The starting design is a nanobody set against a largely helical patch of its target, an Rrf2 family transcriptional regulator from Alphaproteobacteria.

Target sequence: MRLTSYTNYALRTLMFAALDAPALVRVQDVAEAHGISRTHLVKCVHHLGQWGYLENVRGRGGGFRLARPAEAITVGEIVRRTEEGFAETPVDPAATAADRRLDASFETAQAAFLAVLDRRTIRDITFNDDELRAALGLSGPAA

Starting nanobody: QVQLQESGGGLVQAGGSLRLSCAASGNISSSETMGWYRQAPGKEREFVAAILGDGRAYYADSVKGRFTISRDNAKNTVYLQMNSLKPEDTAVYYCASDGPDYWGQGTQVTVSS

Backbone model:
Amino acid sequence: MRLTSYTNYALRTLMFAALDAPALVRVQDVAEAHGISRTHLVKCVHHLGQWGYLENVRGRGGGFRLARPAEAITVGEIVRRTEEGFAETPVDPAATAADRRLDASFETAQAAFLAVLDRRTIRDITFNDDELRAALGLSGPAA
Amino acid sequence: QVQLQESGGGLVQAGGSLRLSCAASGNISSSETMGWYRQAPGKEREFVAAILGDGRAYYADSVKGRFTISRDNAKNTVYLQMNSLKPEDTAVYYCASDGPDYWGQGTQVTVSS
Repeated sequence: MRLTSYTNYALRTLMFAALDAPALVRVQDVAEAHGISRTHLVKCVHHLGQWGYLENVRGRGGGFRLARPAEAITVGEIVRRTEEGFAETPVDPAATAADRRLDASFETAQAAFLAVLDRRTIRDITFNDDELRAALGLSGPAA
Repeated sequence: QVQLQESGGGLVQAGGSLRLSCAASGNISSSETMGWYRQAPGKEREFVAAILGDGRAYYADSVKGRFTISRDNAKNTVYLQMNSLKPEDTAVYYCASDGPDYWGQGTQVTVSS
């Protein structure tokens, strides 16, 4: 299964912030470490801040850090927010019984997919991994 | 679309207790994270507490040991028990499923010295 690049950027940004917590993370450091467009990353950090996942600190030496503990941010809530295709569709009054049954099946499958991800946190996917730290461009071993 | 309604705020003396409630209408999965945020006058909105679908709870450092978040999935309701209240806890308290991009009216908590 493939999710959008935007969802990938959001999750990687949160993982980066979680591994480097409580230190501030700078957008340019993340962009350089991962070859992510600075423009896309700035937009992503802005949205994550707007949604209450990141705290932005202005000024010299500024950056961002987690606004919620990594243990309190599920992968599912990020995917739900960043994947527009997971938005709830209004009931179509012209829908047939067959349409409604098919839609109910897809809604059930989507709910099961998100429920699995709702059990995974940013901490769970960033926990204690020297290879992950190296891949994200962070200095030093986790433990 | 899910509708969230906060209640239980009020005026209380320092050292006192309040219990906030957040009733959800609509389709919130029992697996979704629910949380409380607050905003004091002239300050940025801040995280207070979250409870995951499996019951794990997490708190901002400023409220650990004093506040307890809980959920009742049968009633589709989340609670914030606030004990040992301090004047610095004075704020409008908001609940949310996931991270909201719209903030409603909230419920006012005022702690007098």

Every structure and outcome here reflects a computer prediction of the interface, not an experiment.

In the binder's CDR1 loop, Ser31, Glu32 and Thr33 meet target Asp118, Arg80 and Glu77, respectively. In CDR2, Leu52 and Tyr58 rest on target Ala72, while framework residues Tyr37 and Phe47 lie against target Arg68. CDR3 forms salt bridges from Asp98 to target Arg80 and from Asp101 to target Arg81.

## Trial 1: Positions 32 and 50

What happens when the binder's Glu32 goes to Pro and Ala50 to Ser? Computed binding goes down. Originally, Glu32 leans on target Arg80 and Ala50 grazes target Arg68 and Ala72, but the variant cannot be placed reliably. Proline may distort CDR1, though either mutation could be responsible.

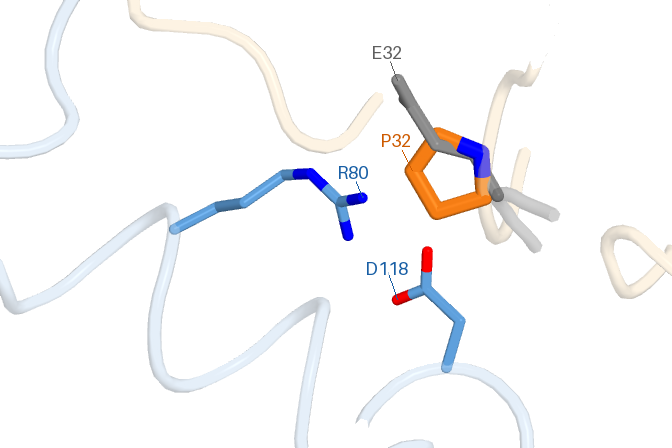
Glu32 to Pro, with the old side chain gray, the new one orange, and target Arg80 and Asp118 blue. In every panel, a dashed line is a polar contact in that particular model; the description keeps to bonds found in a majority of the models.

## Trial 2: Position 56

How does Arg56 to Ile, in CDR2, compare with the starting design? Computed binding drops sharply. The arginine only brushes target Arg119, Thr121 and Asp124, yet with isoleucine no dependable pose emerges. Such light contacts do not readily explain the loss.

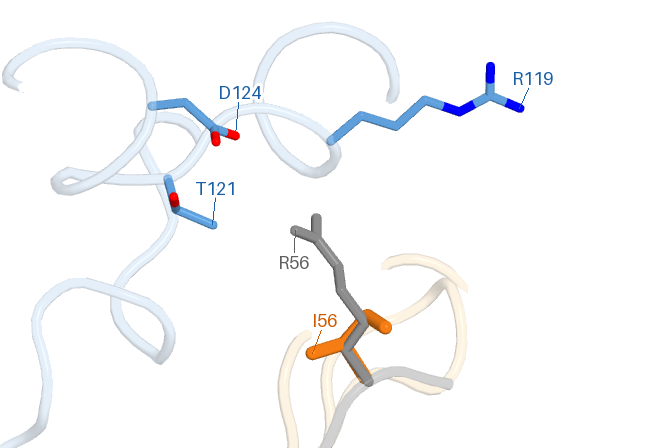
Arg56 to Ile, overlaid on the earlier pose beside target Arg119, Thr121 and Asp124.

## Trial 3: Position 33

What does Thr33 to Tyr do in CDR1? It sends computed binding far down. Threonine hydrogen-bonds to target Glu77, whereas the tyrosine variant has no clear placement. A large ring probably cannot fit where the short side chain makes its bond.

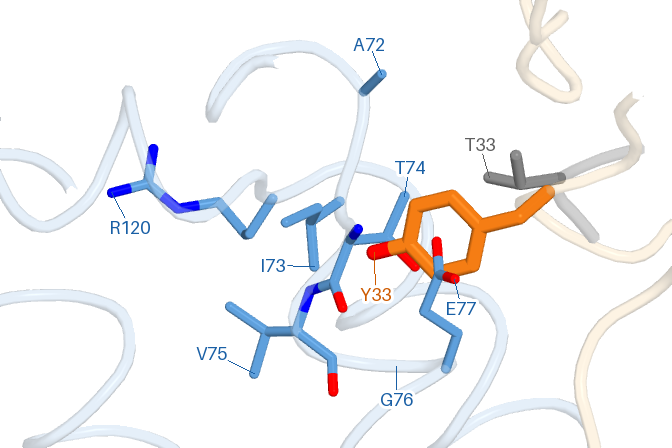
Thr33 to Tyr, overlaid on the earlier pose near target Thr74, Gly76 and Glu77.

## Trial 4: Positions 50 and 99

Which way does computed binding move with Ala50 to Gln and Gly99 to Tyr? It goes down steeply. Ala50 sits close to target Arg68 and Ala72, and Gly99 in CDR3 uses its backbone to bond with target Tyr53 and Arg81. With both enlarged, the pose becomes uncertain, perhaps through crowding at either site.

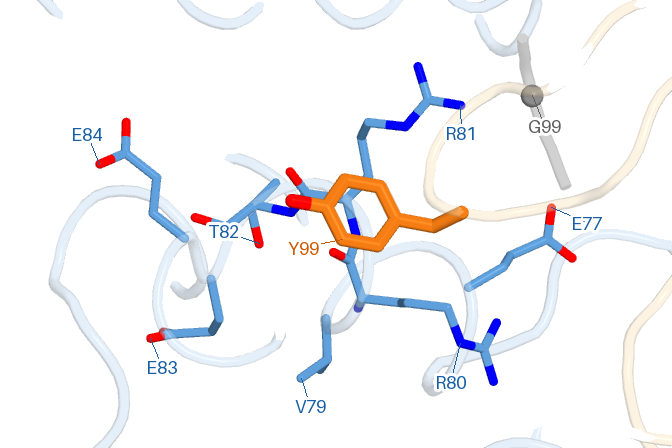
Gly99 to Tyr, overlaid on the earlier pose near target Glu77, Arg80 and Arg81.

## Trial 5: Positions 33 and 50

What if Thr33 to Tyr comes with Ala50 to Leu? The result is a large fall in computed binding. No trustworthy arrangement replaces the threonine's bond to target Glu77 and the alanine's light contacts. Tyr33 causes a large fall alone, so leucine offers no rescue, and its own effect is unknown.

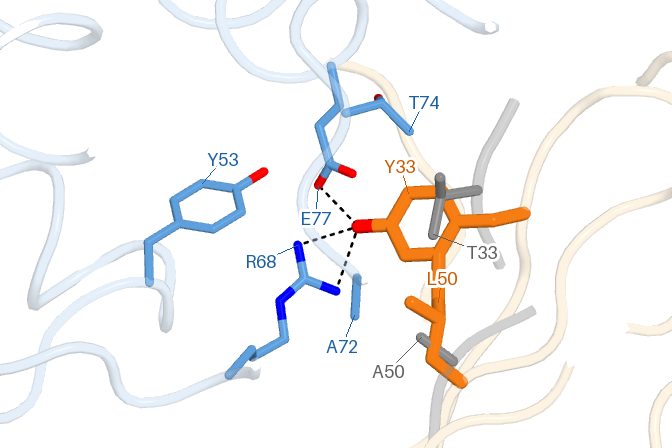
Thr33 to Tyr and Ala50 to Leu, with target Arg68, Ala72 and Glu77.

## Trial 6: Position 56

How does the binder respond to Arg56 to Asp? Computed binding goes far down. The variant's position on the target is unresolved. Aspartate might repel target Asp124, but uncharged isoleucine also fares badly, suggesting that arginine itself contributes something, possibly an attraction to that acid.

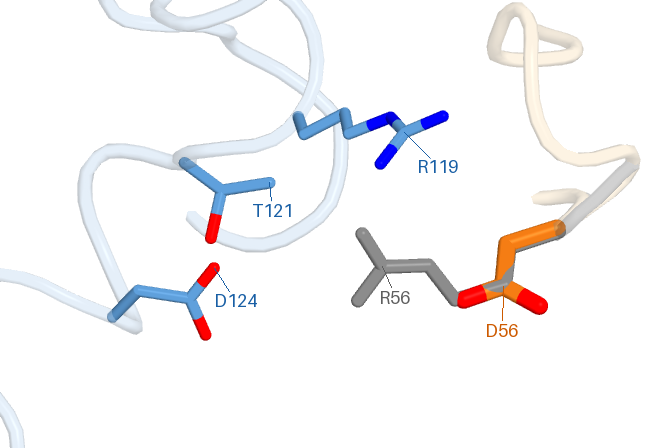
Arg56 to Asp, overlaid on the earlier pose beside target Arg119, Thr121 and Asp124.

## Trial 7: Position 32

What follows from Glu32 to Tyr? Computed binding rises greatly. Both side chains lie against target Arg80, but an aromatic ring may offer the flat, charged end of arginine a better surface.

Elsewhere, binder Tyr37 gains a hydrogen bond to the backbone of target Gly52, and the backbone of binder Ser97 bonds to target Arg81. Binder Ser31 loses its packing and Asp101 its salt bridge. This becomes the best design so far, and Tyr32 carries forward.

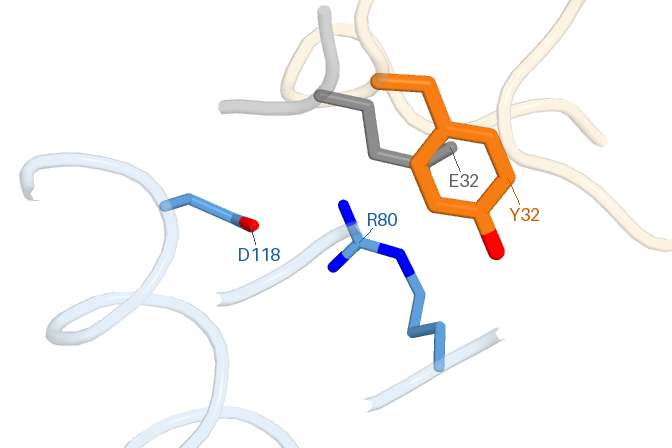
Glu32 to Tyr, with target Arg80 and Asp118.

## Trial 8: Position 98

With Tyr32 in place, what does Asp98 to Gly do? Computed binding goes up. Aspartate forms a salt bridge with target Arg80 but also presses against the like-charged target Glu77. Glycine bonds to Arg80 through its backbone instead, and binder Ser31 settles back against target Asp118. Relief from repulsion plausibly outweighs the lost bridge. Gly98 is kept.

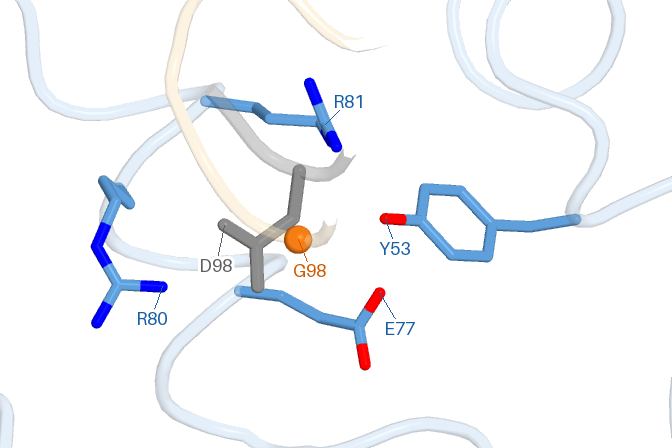
Asp98 to Gly, with target Tyr53, Glu77, Arg80 and Arg81.

## Trial 9: Position 100

What is the effect of Pro100 to Lys in CDR3? Computed binding holds about steady. Lysine, like proline, only skims target Arg80 and Arg81, so there seems little to gain or lose. The best design so far retains proline.

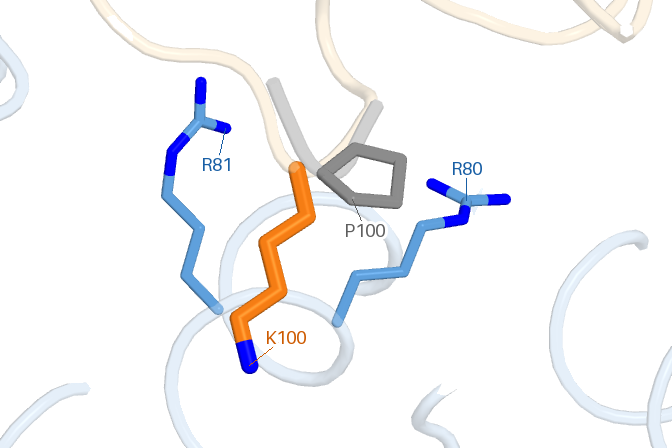
Pro100 to Lys, with target Arg80 and Arg81.

## Trial 10: Positions 31 and 52

How do Ser31 to Thr and Leu52 to Phe fare together? They bring computed binding down sharply. Binder residue 31 switches its hydrogen bond from target Asp118 to Arg80, and phenylalanine covers target Thr74 as well as Ala72. The pose shifts, and binder Gly98 loses its bond to target Arg80. Added bulk at either position may push the nanobody out of place.

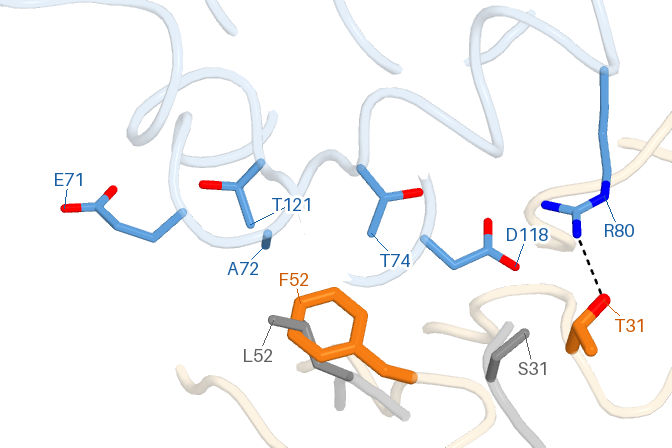
Ser31 to Thr and Leu52 to Phe, with target Ala72, Thr74, Arg80 and Asp118.

## Trial 11: Position 99

What comes of Gly99 to Phe? Computed binding falls a long way. Glycine's backbone bond to target Arg81 gives way to packing against Arg80 and Arg81. The binder moves, and although its Arg56 gains a salt bridge to target Asp124, Ser31 and Thr33 lose their bonds to target Asp118 and Glu77. Making room for the ring apparently dislodges CDR1.

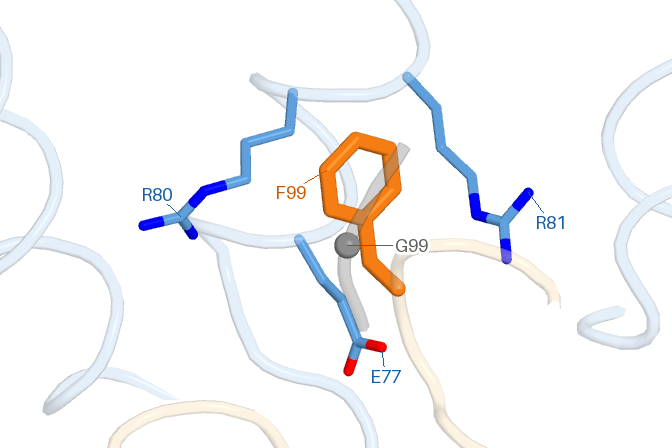
Gly99 to Phe, with target Glu77, Arg80 and Arg81.

## Trial 12: Positions 32 and 100

Where do Tyr32 to Pro and Pro100 to Val take computed binding? They take it far down. Binder residue 32 leaves target Arg80 for Asp118, while valine makes a backbone-to-backbone bond with target Trp51. Other backbone bonds appear, but binder Ser31 lets go of target Asp118, and Gly98 of target Arg80. Losing the ring is a plausible cause, though the mutations are not separated.

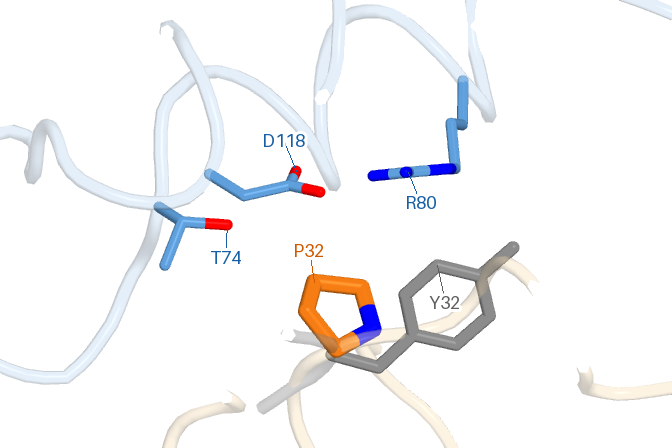
Tyr32 to Pro, with target Thr74, Arg80 and Asp118.

## Trial 13: Positions 100 and 102

What if Pro100 to Lys is paired with Tyr102 to Val? Computed binding goes up. Lysine lightly touches target Glu84 and Ala87 in addition to Arg80 and Arg81. Tyr102 rests on target Trp51 and Arg81 and bonds to the Trp51 backbone, whereas valine makes no lasting contact.

Since Lys100 alone changes little, the gain probably depends on Val102, by itself or with the lysine, but the contacts do not show why. Both mutations join the best design so far.

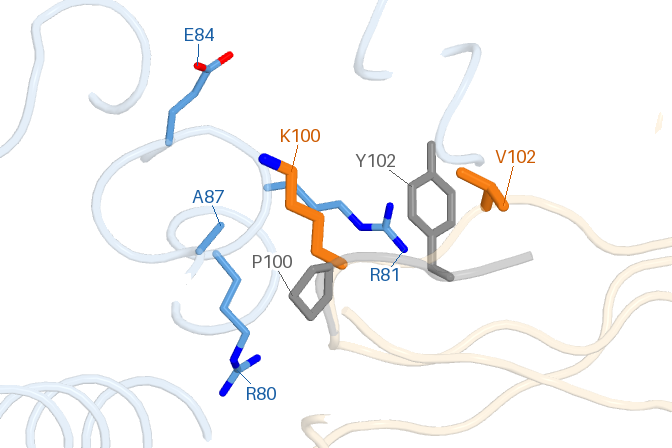
Pro100 to Lys and Tyr102 to Val, with the old binder overlaid on the new pose near target Arg80, Arg81, Glu84 and Ala87.

## Trial 14: Positions 32 and 52

What do Tyr32 to Trp and Leu52 to Ile produce? They cause a large drop in computed binding. Tyr32 by now hydrogen-bonds to target Arg80, and tryptophan keeps the packing without that bond. Binder residue 52 trades target Ala72 for Thr74, and CDR3 contacts rearrange, with Gly99 losing its bond to target Arg81. Either change of shape could be the cause.

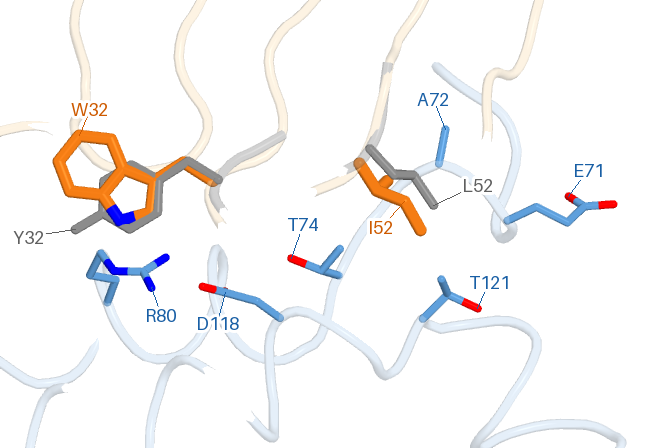
Tyr32 to Trp and Leu52 to Ile, with target Ala72, Thr74 and Arg80.

## Trial 15: Position 58

How does Tyr58 to Phe in CDR2 turn out? Computed binding is essentially unchanged. Both rings sit on target Glu71 and Ala72, so the hydroxyl appears dispensable. The best design so far keeps tyrosine.

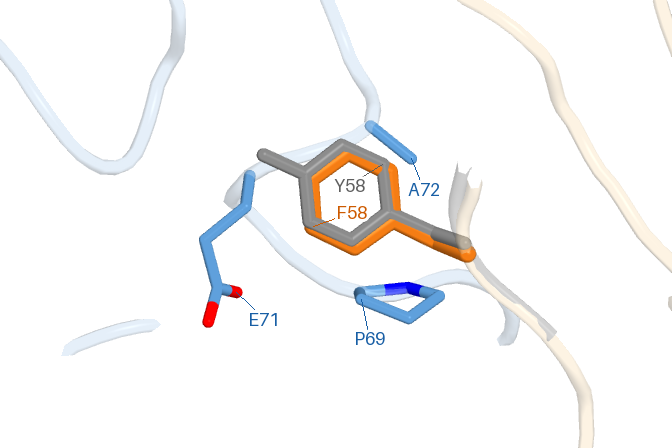
Tyr58 to Phe, with target Pro69, Glu71 and Ala72.

## Trial 16: Position 58

What happens with Tyr58 to Lys? Computed binding goes down steeply. Lysine still touches target Glu71 but leaves Ala72, and the nanobody shifts, losing bonds from its Gly98 to target Arg80 and its Trp103 to target Gln50. Given the phenylalanine result, a ring seems more valuable here than a charge opposite to that of Glu71.

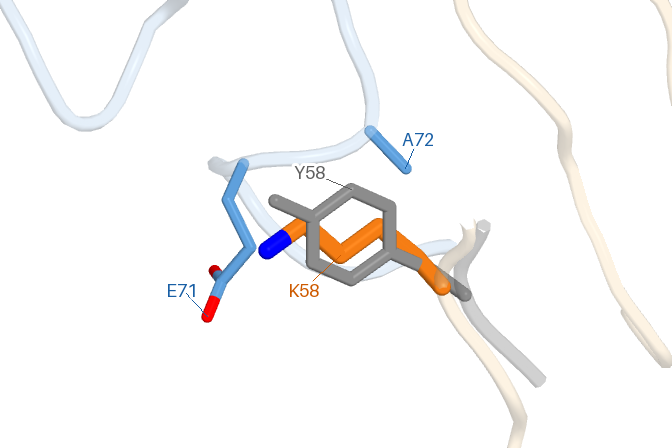
Tyr58 to Lys, with target Glu71 and Ala72.

## Trial 17: Positions 31 and 50

How does the design fare with Ser31 to His and Ala50 to Leu? Its computed binding falls heavily. Serine hydrogen-bonds to target Asp118 and alanine just reaches target Ala72, while the larger pair yields no convincing pose. Space may be tight at either site.

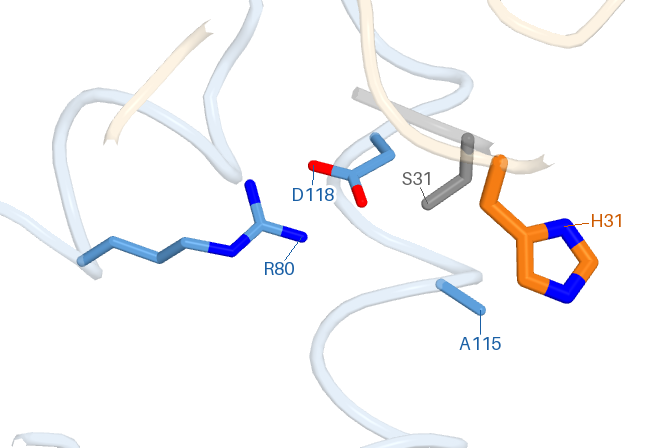
Ser31 to His, with target Arg80, Ala115 and Asp118.

## Trial 18: Position 97

What does Ser97 to Thr do in CDR3? Computed binding goes down. Serine's backbone bond to target Arg81 fades to a faint touch. The backbone of binder Lys100 picks up that arginine, but Gly99 releases it, and binder Trp103 loses its bond to target Gln50. Threonine's branch may alter the loop's shape. Serine stays.

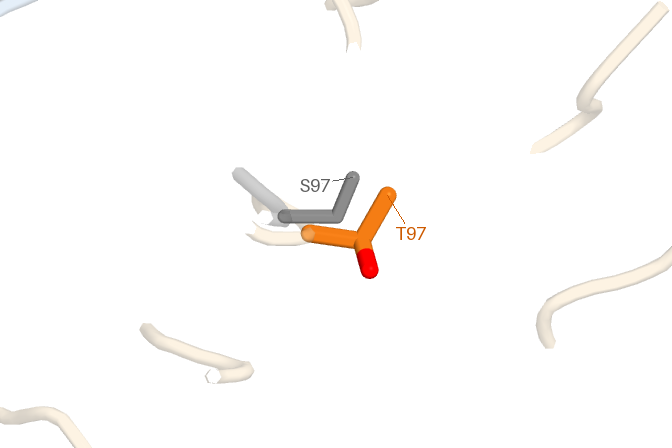
Ser97 to Thr, with no target residue near enough to be drawn.

## What the target wants

The best design overall comes from trial 13 and carries Glu32 to Tyr, Asp98 to Gly, Pro100 to Lys and Tyr102 to Val. Its computed binding is far above that of the start, and its interface is predicted with confidence.

Final nanobody: QVQLQESGGGLVQAGGSLRLSCAASGNISSSYTMGWYRQAPGKEREFVAAILGDGRAYYADSVKGRFTISRDNAKNTVYLQMNSLKPEDTAVYYCASGGKDVWGQGTQVTVSS

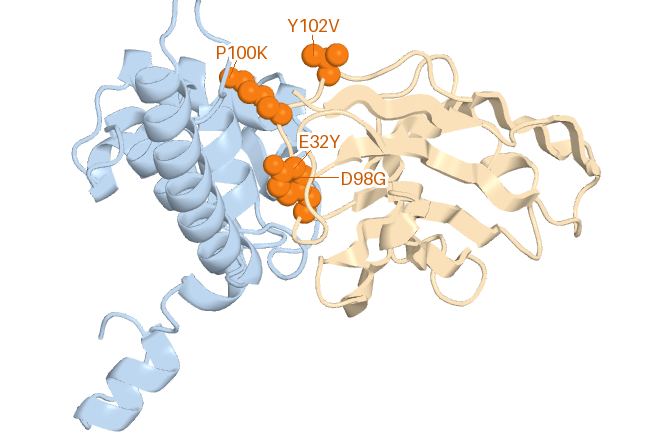
The final complex, with the target pale blue, the binder pale orange and side chains that differ from the start as orange spheres.

The predictions favor a binder organized around target Arg80 and Arg81. Tyrosine at binder position 32 gives Arg80 both a ring and a hydrogen bond. CDR3 holds these arginines mostly through its backbone, with small residues at Ser97, Gly98 and Gly99, while Asp101 adds a salt bridge. Short, polar Ser31 and Thr33 suit target Asp118 and Glu77.

On the target's loops, the modelled interface relies on binder Leu52 and an aromatic ring at 58, either Tyr or Phe. Framework residues Tyr37, Phe47 and Trp103 also make contacts, though no trial varies them. The predictions also favor keeping binder Arg56 and pairing Lys100 with Val102, for reasons the contacts leave unclear.

For computed binding, the binder features to avoid are an acid at 98 beside target Glu77, large rings at 33 or 99, lysine at 58 and threonine at 97. Enlarging 31 or 50, or replacing Leu52 or Tyr32, also looks unfavorable, although that evidence comes only from paired mutations.